# Tuning a nanobody against nucleoside 2-deoxyribosyltransferase

The target is a bacterial nucleoside 2-deoxyribosyltransferase: MKRVIYIAGPMTGIEHFNRPAFHAKAQELEKQGWIVINPATLPLGLRQEQYMDICLAMVRSADYVVMLDGWEQSTGANAEYALAISLGHTIYDESMRLLLPYQVQVIAA

The starting nanobody, numbered sequentially along its chain: QLQLVESGGGLVQAGGSMRLSCAASRNFGIIGMGWHRQAPGKQRELVAKIILDVAMFADSVKGRFTISRDNTKNTVYLQMNSLKVEDTAVYYCAAESWLTDETYWGQGTQVTVSS

Structure prediction before any mutation:
């Protein structure tokens, strides 16, 4: 069974919206046999809320998430991290090590 | 213009409890709210935050602090129990907006824990 992974990371305020970093990671993961959901394939020019709605749906569609370096400073990446935790996804840092930077508690709805 | 109104704080003896509140003036695309703290001469550090349905805590407050949210009032609460002298700091409410990709800060409230 193939493994589906979403790439999360900072985009706002970085040259070219950090898309080269996302594409490079996607190529690396594809060579390793991952099915990659890469938000950097989305068209330019959407509103921030449109990107967030689409990207959260992408997180819901994946089984794994990898957080690119610098994600801690991105509000969008933090939202994606929180959703991944709530869904029980396996989360990696950019070096593909398990990522558990906080003591976390999922609050029942 | 998002404004954060903090309440609570003050002086408490070690071993005691205190509850902080932070109300956002509007739900301006806020995805997360929480607290950071800063002791004199130290850098501001995360204490606790809540994003969606996930609460996140610094190791130094594990098991002693809890965080909750009242979405009908755009308010987040920090319950601080078993307070220690090292918890003495100015506590700042923080709100993260996905619409502006910015973090907004309250004015801060002093928490002083005496031995």
């Amino acid at each position: 069974m193939k493994r589906v992974i979403y790439i999360a990371g900072p985009m706002t305020g970085i040259e070219h919206f950090n898309r080269p970093a996302f594409h490079a990671k996607a190529q690396e993961l594809e060579k390793q046999g991952w099915i990659v959901i890469n938000p950097a394939t989305l068209p330019l020019g959407l509103r921030q809320e449109q990107y967030m709605d689409i990207c959260l749906a992408m997180v819901r569609s994946a089984d794994y998430v990898v957080m690119l370096d610098g994600w801690e400073q991105s509000t969008g990446a933090n939202a994606e991290y929180a959703l991944a935790i709530s869904l029980g996804h396996t989360i990696y840092d950019e070096s593909m090590r398990l990522l558990l930077p906080y003591q976390v508690q999922v609050i029942a709805a | 213009q998002l404004q954060l109104v903090e309440s609570g704080g003050g002086l408490v003896q070690a071993g005691g409890s205190m509850r902080l509140s932070c109300a956002a003036s509007r739900n301006f695309g806020i995805i997360g709210m929480g607290w950071h703290r800063q002791a004199p001469g130290k850098q501001r550090e995360l204490v606790a935050k809540i994003i969606l349905d996930v609460a996140m805590f610094a190791d130094s407050v594990k098991g002693r602090f809890t965080i909750s949210r009242d979405n009908t009032k755009n308010t987040v609460y920090l319950q601080m129990n078993s307070l220690k002298v090292e918890d003495t700091a100015v506590y700042y409410c923080a709100a993260e907006s996905w619409l502006t990709d910015e973090t907004y800060w309250g004015q801060g409230t002093q928490v002083t824990v005496s031995s």

All structures and binding outcomes here are computed predictions, not measurements.

## Trial 1: Ile51

The substitution is isoleucine 51 to valine, in the binder's CDR2 loop. Ile51 rests against Asn78 and Ala82 on a target helix.

In the prediction, valine appears highly beneficial to binding, and this variant becomes the template, the best design so far and the base for further substitutions. Val51 keeps Ala82 but leaves Asn78. Binder Leu52 gains contact with target Ala79, and binder Trp98 meets target Gln48 through packing and a backbone hydrogen bond. Removing a methylene group may let the nanobody settle closer.

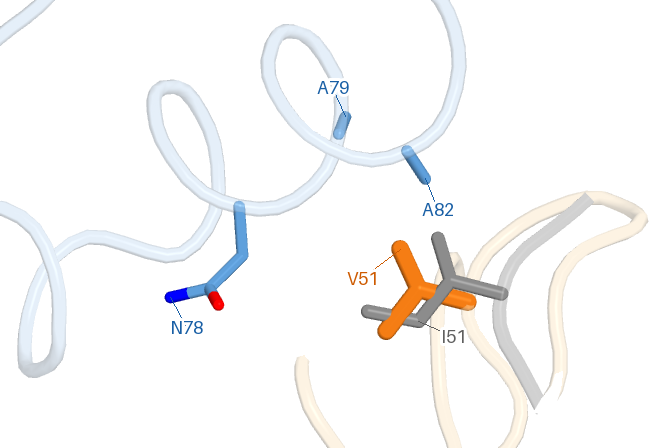
Isoleucine 51 (gray) to valine (orange), with target Asn78, Ala79 and Ala82 in blue. Only one of the repeated predictions is pictured each time, with dashes for its possible hydrogen bonds; the text follows the consensus of the predictions, so the two can differ.

## Trial 2: Ala55

This trial changes alanine 55 to asparagine. Ala55 pairs its backbone with Gln105 on a target strand and touches target Ile107.

The computed result is weaker binding. Asn55 keeps those contacts and adds a hydrogen bond to Gln105, but binder Ile50 loses Ile107, and binder Trp98 loses its bond to target Gln48. The new bond may not repay the cost of partly burying an amide.

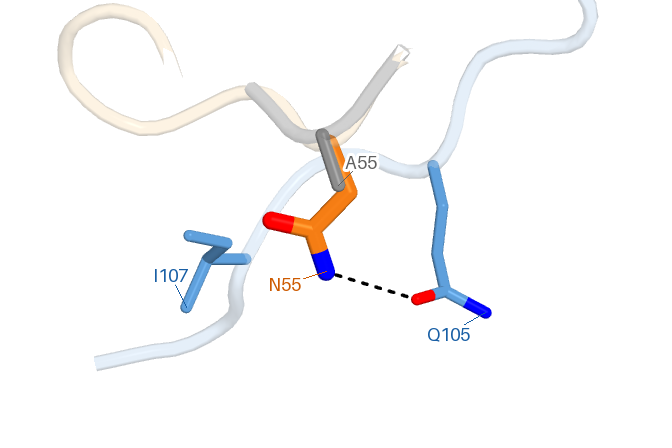
Alanine 55 to asparagine, beside target Gln105 and Ile107.

## Trial 3: Val51, Met56 and Ser97

Valine 51 to glutamine, methionine 56 to leucine and serine 97 to histidine come together. On the target, Val51 touches Ala82, Met56 lies against Tyr81, Ala82 and Tyr102, and Ser97 makes a backbone hydrogen bond to Thr75.

As modelled, this variant may well bind far less tightly than the template. No reliable binding pose emerges, and no single substitution can be blamed.

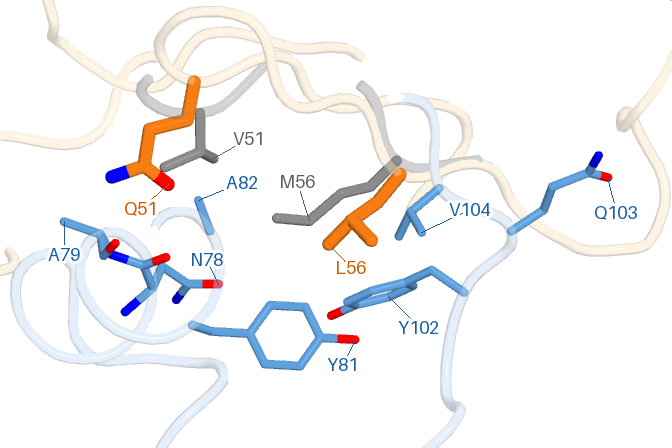
Methionine 56 to leucine and valine 51 to glutamine, overlaid on the template's pose near target Tyr81, Ala82 and Tyr102.

## Trial 4: Leu52

Leucine 52 to isoleucine reshapes a side chain lying across target Ala79 and Ala82.

It would seem that this leaves predicted affinity lower. Ile52 holds Ala79 but loses Ala82, suggesting that branching nearer the backbone fits this helix less well.

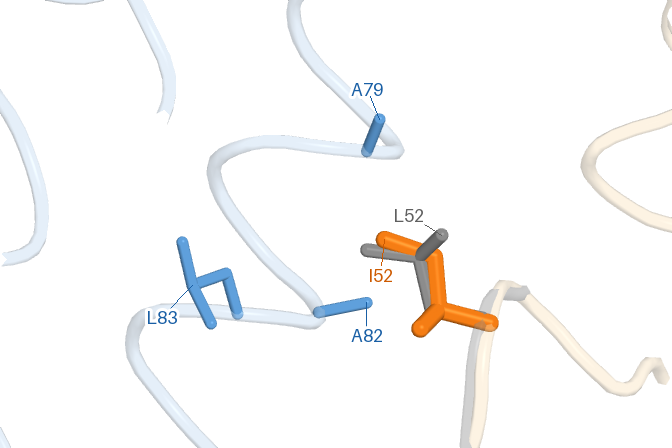
Leucine 52 to isoleucine, with target Ala79, Ala82 and Leu83.

## Trial 5: Val51, Ala55 and Ser97

The substitutions are valine 51 to threonine, alanine 55 to methionine and serine 97 to arginine. The original residues meet the target at Ala82, at Gln105 and Ile107, and at Thr75, respectively.

The binder bearing them is predicted to stick much worse than the template. Its placement is too uncertain for contacts to explain why.

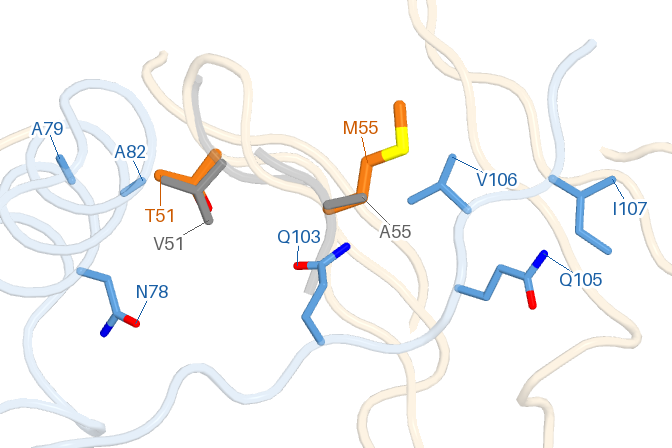
Alanine 55 to methionine and valine 51 to threonine, near target Ala82, Gln105 and Ile107.

## Trial 6: Phe28, Ile31 and Val51

In CDR1, phenylalanine 28 to leucine and isoleucine 31 to alanine accompany a CDR2 reversal, valine 51 to isoleucine. Phe28 has no consistent target contact, Ile31 touches target Ala79, and Val51 touches target Ala82.

The combination appears strongly detrimental to predicted binding, with no dependable pose. Undoing trial 1 probably contributes, though its share cannot be separated.

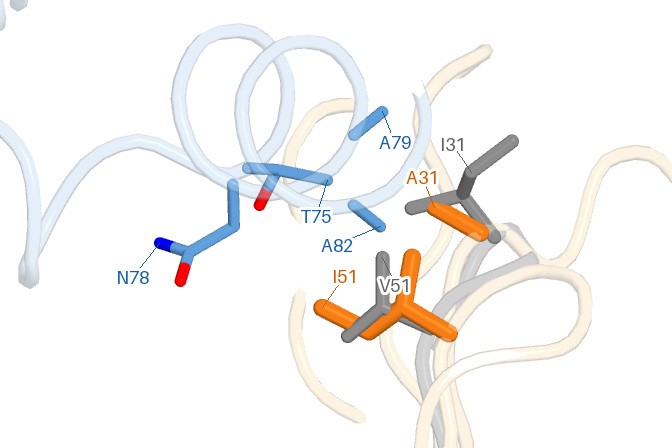
Valine 51 to isoleucine and isoleucine 31 to alanine, near target Ala79 and Ala82.

## Trial 7: Met56

Methionine 56 to serine shortens the side chain that spans target Tyr81, Ala82 and Tyr102.

Much weaker binding is computed, and the nanobody cannot be placed reliably. Small, polar serine probably cannot cover the aromatic surface that methionine reaches.

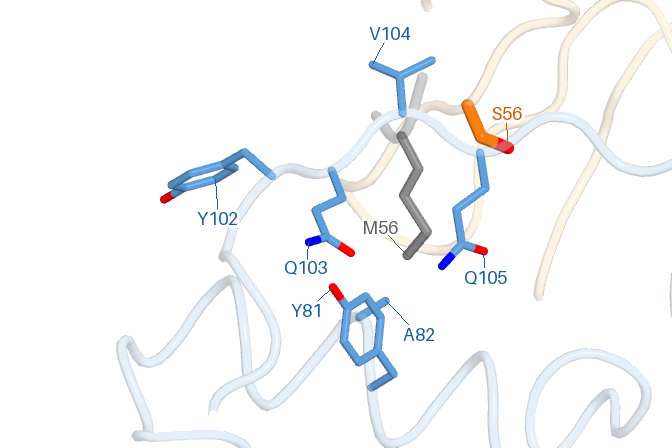
Methionine 56 to serine, with target Tyr81, Ala82 and Tyr102.

## Trial 8: Val54

Next comes valine 54 to asparagine. Val54 sits between the target's helix (Ala82, Ile85, Ser86) and strand (Val104).

Taken alone, this substitution may well make binding far looser than the template's, according to the prediction. No trustworthy pose results, plausibly because an amide suits this largely nonpolar groove poorly.

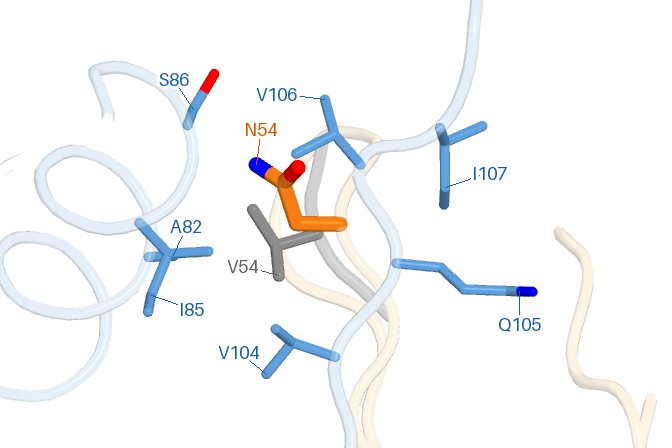
Valine 54 to asparagine, overlaid on the template's pose near target Ala82, Ile85, Ser86 and Val104.

## Trial 9: Val51

Valine 51 to tyrosine puts an aromatic ring where valine meets target Ala82.

It would seem that tyrosine leaves modelled affinity far lower. The pose is uncertain, but since even isoleucine fares worse than valine, limited room is a likely reason.

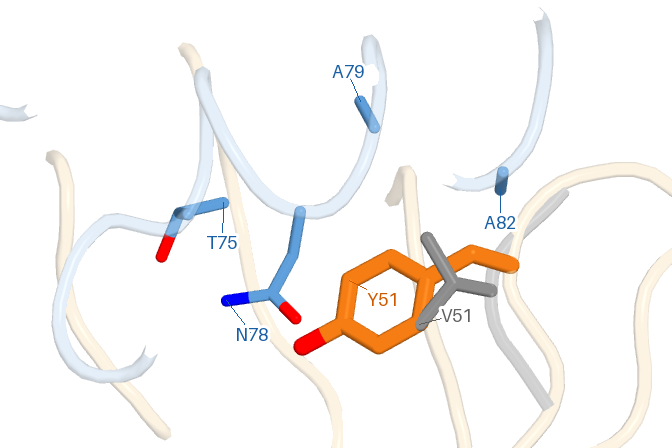
Valine 51 to tyrosine, with target Asn78, Ala79 and Ala82.

## Trial 10: Asp53

The substitution is aspartate 53 to tyrosine. Asp53 hydrogen-bonds to target Ser86 and pairs backbones with target Ile107.

The binder bearing tyrosine is expected to stick much worse than the template. Tyr53 preserves the backbone pairing and reaches target Ala109, but the Ser86 bond disappears, as does binder Trp98's bond to target Gln48. The added packing seems a poor trade for the carboxylate.

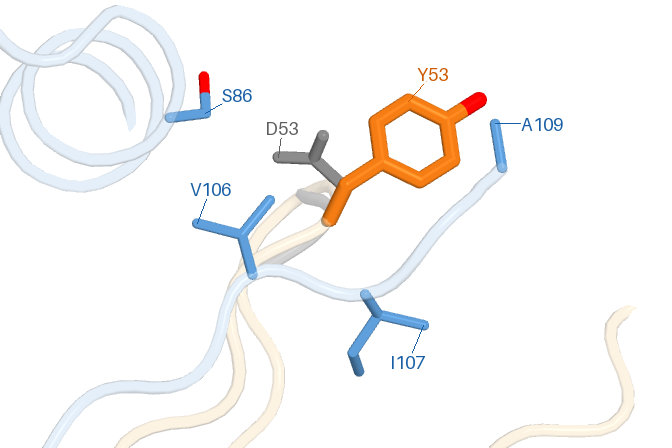
Aspartate 53 to tyrosine, with target Ser86, Ile107 and Ala109.

## Trial 11: Lys49, Met56 and Ser97

This trial combines lysine 49 to arginine, methionine 56 to arginine and serine 97 to glutamate. On the target, Lys49 hydrogen-bonds to Asn78, Met56 covers Tyr81, Ala82 and Tyr102, and Ser97 has its backbone bond to Thr75.

Together they appear severely detrimental to modelled binding, leaving no credible pose. A charge in Met56's hydrophobic site is one suspect, though it is not tested alone.

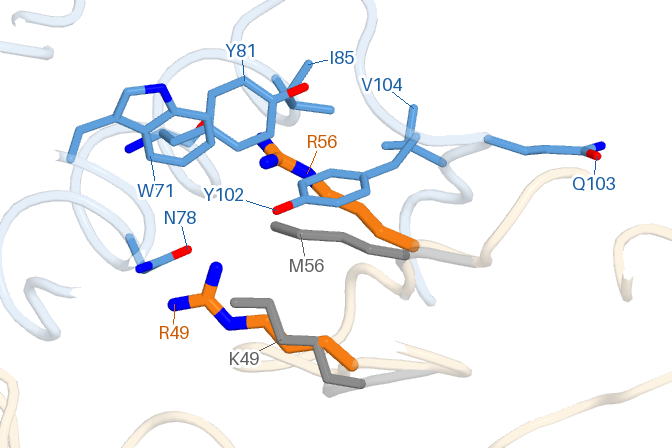
Methionine 56 and lysine 49 to arginine, overlaid on the template's pose near target Asn78, Tyr81 and Tyr102.

## Trial 12: Asp53

Aspartate 53 to glycine removes the side chain that bonds to target Ser86.

The computation gives much weaker binding. Backbone pairing with target Ile107 survives, but the Ser86 bond goes. Binder Leu52 also loses target Ala82, and binder Val54 loses target Ser86 and Val104. Aspartate may therefore help hold its neighbors in place.

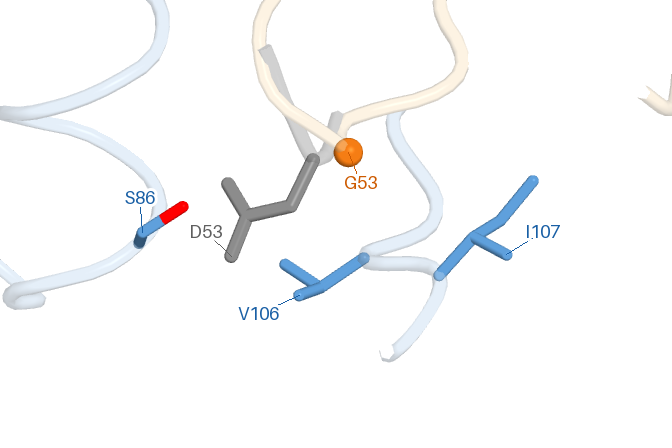
Aspartate 53 to glycine, with target Ser86, Val106 and Ile107.

## Trial 13: Glu102

Glutamate 102 to glutamine neutralizes a residue in the binder's CDR3 that only grazes target Thr75.

By prediction, this variant may well bind about as tightly as the template, which stays unchanged. Gln102 is just as peripheral, so this charge probably matters little.

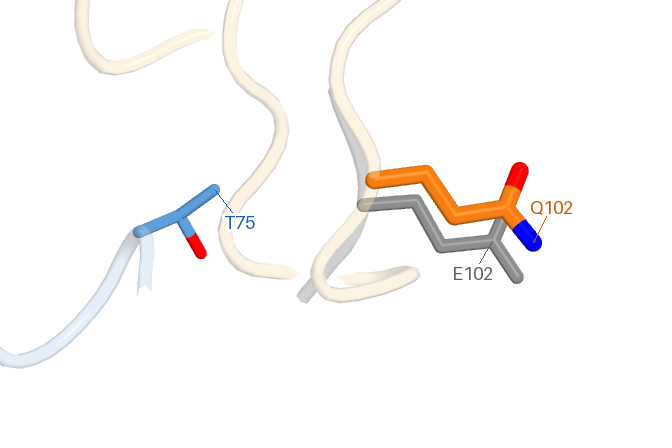
Glutamate 102 to glutamine, near target Thr75.

## Trial 14: Asp101

The substitution is aspartate 101 to isoleucine. Asp101 nestles against target Thr12 and hydrogen-bonds to it and to target Thr75, including the latter's backbone.

It would seem that isoleucine leaves predicted affinity far lower. No convincing pose remains, perhaps because a hydrocarbon side chain cannot satisfy those polar partners.

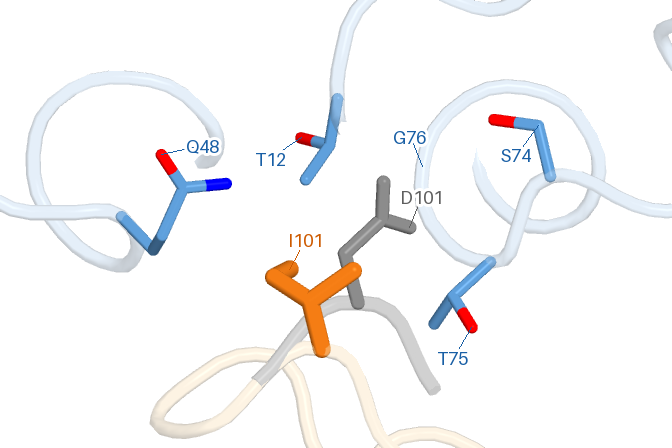
Aspartate 101 to isoleucine, with target Thr12 and Thr75.

## Trial 15: Glu96

Glutamate 96 to methionine replaces a CDR3 residue that leans on target Thr75.

The binder bearing methionine is predicted to stick better, and becomes the template. Met96 keeps Thr75 and adds target Asn78, while binder Lys49 gains target Tyr102 and binder Trp98 loses its bond to target Gln48. A flexible, uncharged chain probably suits a position where glutamate packs without hydrogen-bonding to the target.

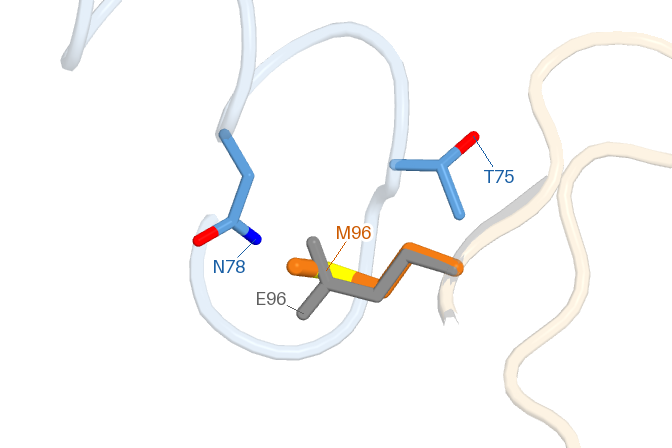
Glutamate 96 to methionine, with target Thr75 and Asn78.

## Trial 16: Ala55, Trp98 and Asp101

The substitutions are alanine 55 to leucine, tryptophan 98 to phenylalanine and aspartate 101 to serine. On the target, Ala55 meets Gln105 and Ile107, Trp98 touches Gln48 and Glu49, and Asp101 bonds to Thr12 and Thr75.

The set appears beneficial to predicted binding and enters the template. Leu55 adds packing against Gln105, and Phe98 lies on target Glu49 and Met52. Ser101 still touches Thr12 but hydrogen-bonds to Gln48 instead. Binder Leu99 gains Glu49, while binder Ile50 loses Ile107. Better nonpolar packing may explain the gain, but no substitution can take individual credit.

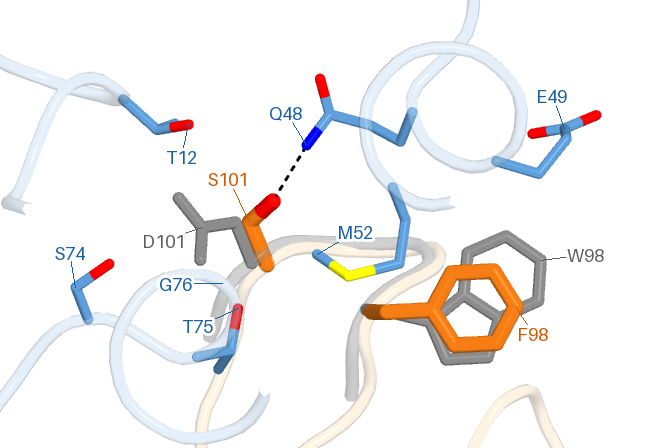
Aspartate 101 to serine and tryptophan 98 to phenylalanine, with target Thr12, Gln48, Glu49 and Met52.

## Trial 17: Ile31, Asp53 and Ser101

Isoleucine 31 to alanine joins aspartate 53 to glutamate and serine 101 to aspartate. On the target, Ile31 touches Ala79, Asp53 bonds to Ser86 and Ile107, and Ser101 meets Thr12 and Gln48.

Weaker binding is computed for this combination. Ala31 loses Ala79 and Glu53 loses Ser86, while Asp101 bonds to Thr12 and the backbone of target Thr75 and Gly76. The losses may outweigh those bonds, though the effects are entangled.

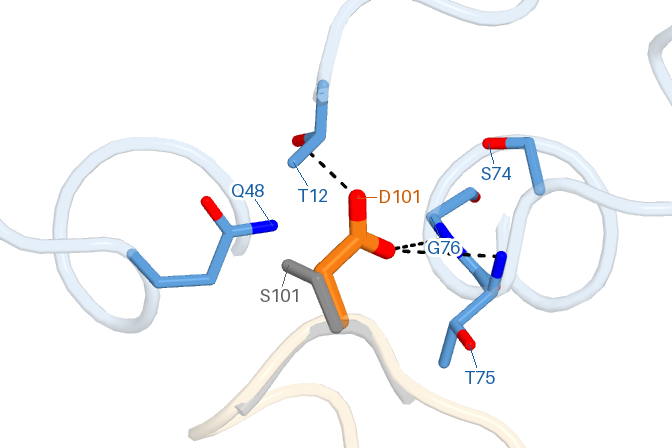
Serine 101 to aspartate, with target Thr12, Gln48, Thr75 and Gly76.

## Trial 18: Leu52

Leucine 52 to valine shortens the side chain bridging target Ala79 and Ala82.

As modelled, this variant may well bind far less tightly than the template. Val52 keeps only Ala82. Like isoleucine, valine branches close to the backbone and seems unable to span the patch.

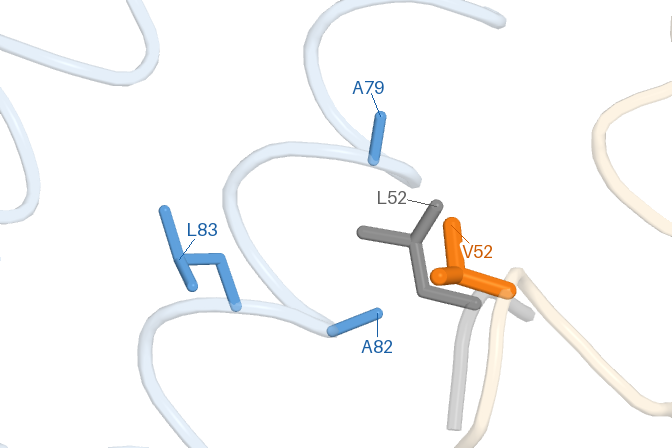
Leucine 52 to valine, with target Ala79, Ala82 and Leu83.

## The resulting design

The best design comes from trial 16 and is predicted to bind far better than the start, with a confidently modelled interface. It carries Val51, Leu55, Met96, Phe98 and Ser101.

Its sequence: QLQLVESGGGLVQAGGSMRLSCAASRNFGIIGMGWHRQAPGKQRELVAKIVLDVLMFADSVKGRFTISRDNTKNTVYLQMNSLKVEDTAVYYCAAMSFLTSETYWGQGTQVTVSS

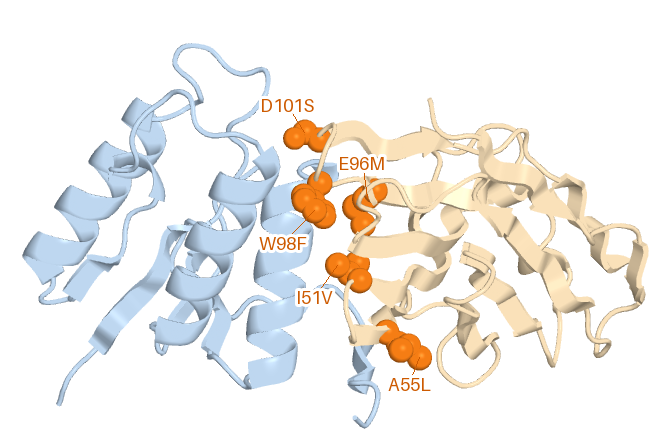
The final complex, with the target pale blue, the binder pale orange and the substituted side chains as orange spheres.

## What this target wants

The predictions favor a CDR2 that grips the target's helix from Asn78 to Ser86 while pairing backbones along its Gln103 to Ile107 stretch. In the binder, that means compact valine at 51, leucine's reach at 52, aspartate at 53 to bond with target Ser86, and hydrophobic valine at 54 and methionine at 56. Binder Ile31 and Lys49 also contact the helix, although neither is tested alone.

In CDR3, they favor uncharged methionine at 96 and probably a small hydrogen-bonding residue at 101. Phe98 and Ser101, along with Leu55 in CDR2, are supported only as a set.

They disfavor extra bulk at binder position 51, beta-branching at 52, losing aspartate at 53, the polar replacements tried at 54 through 56, and nonpolar isoleucine at 101.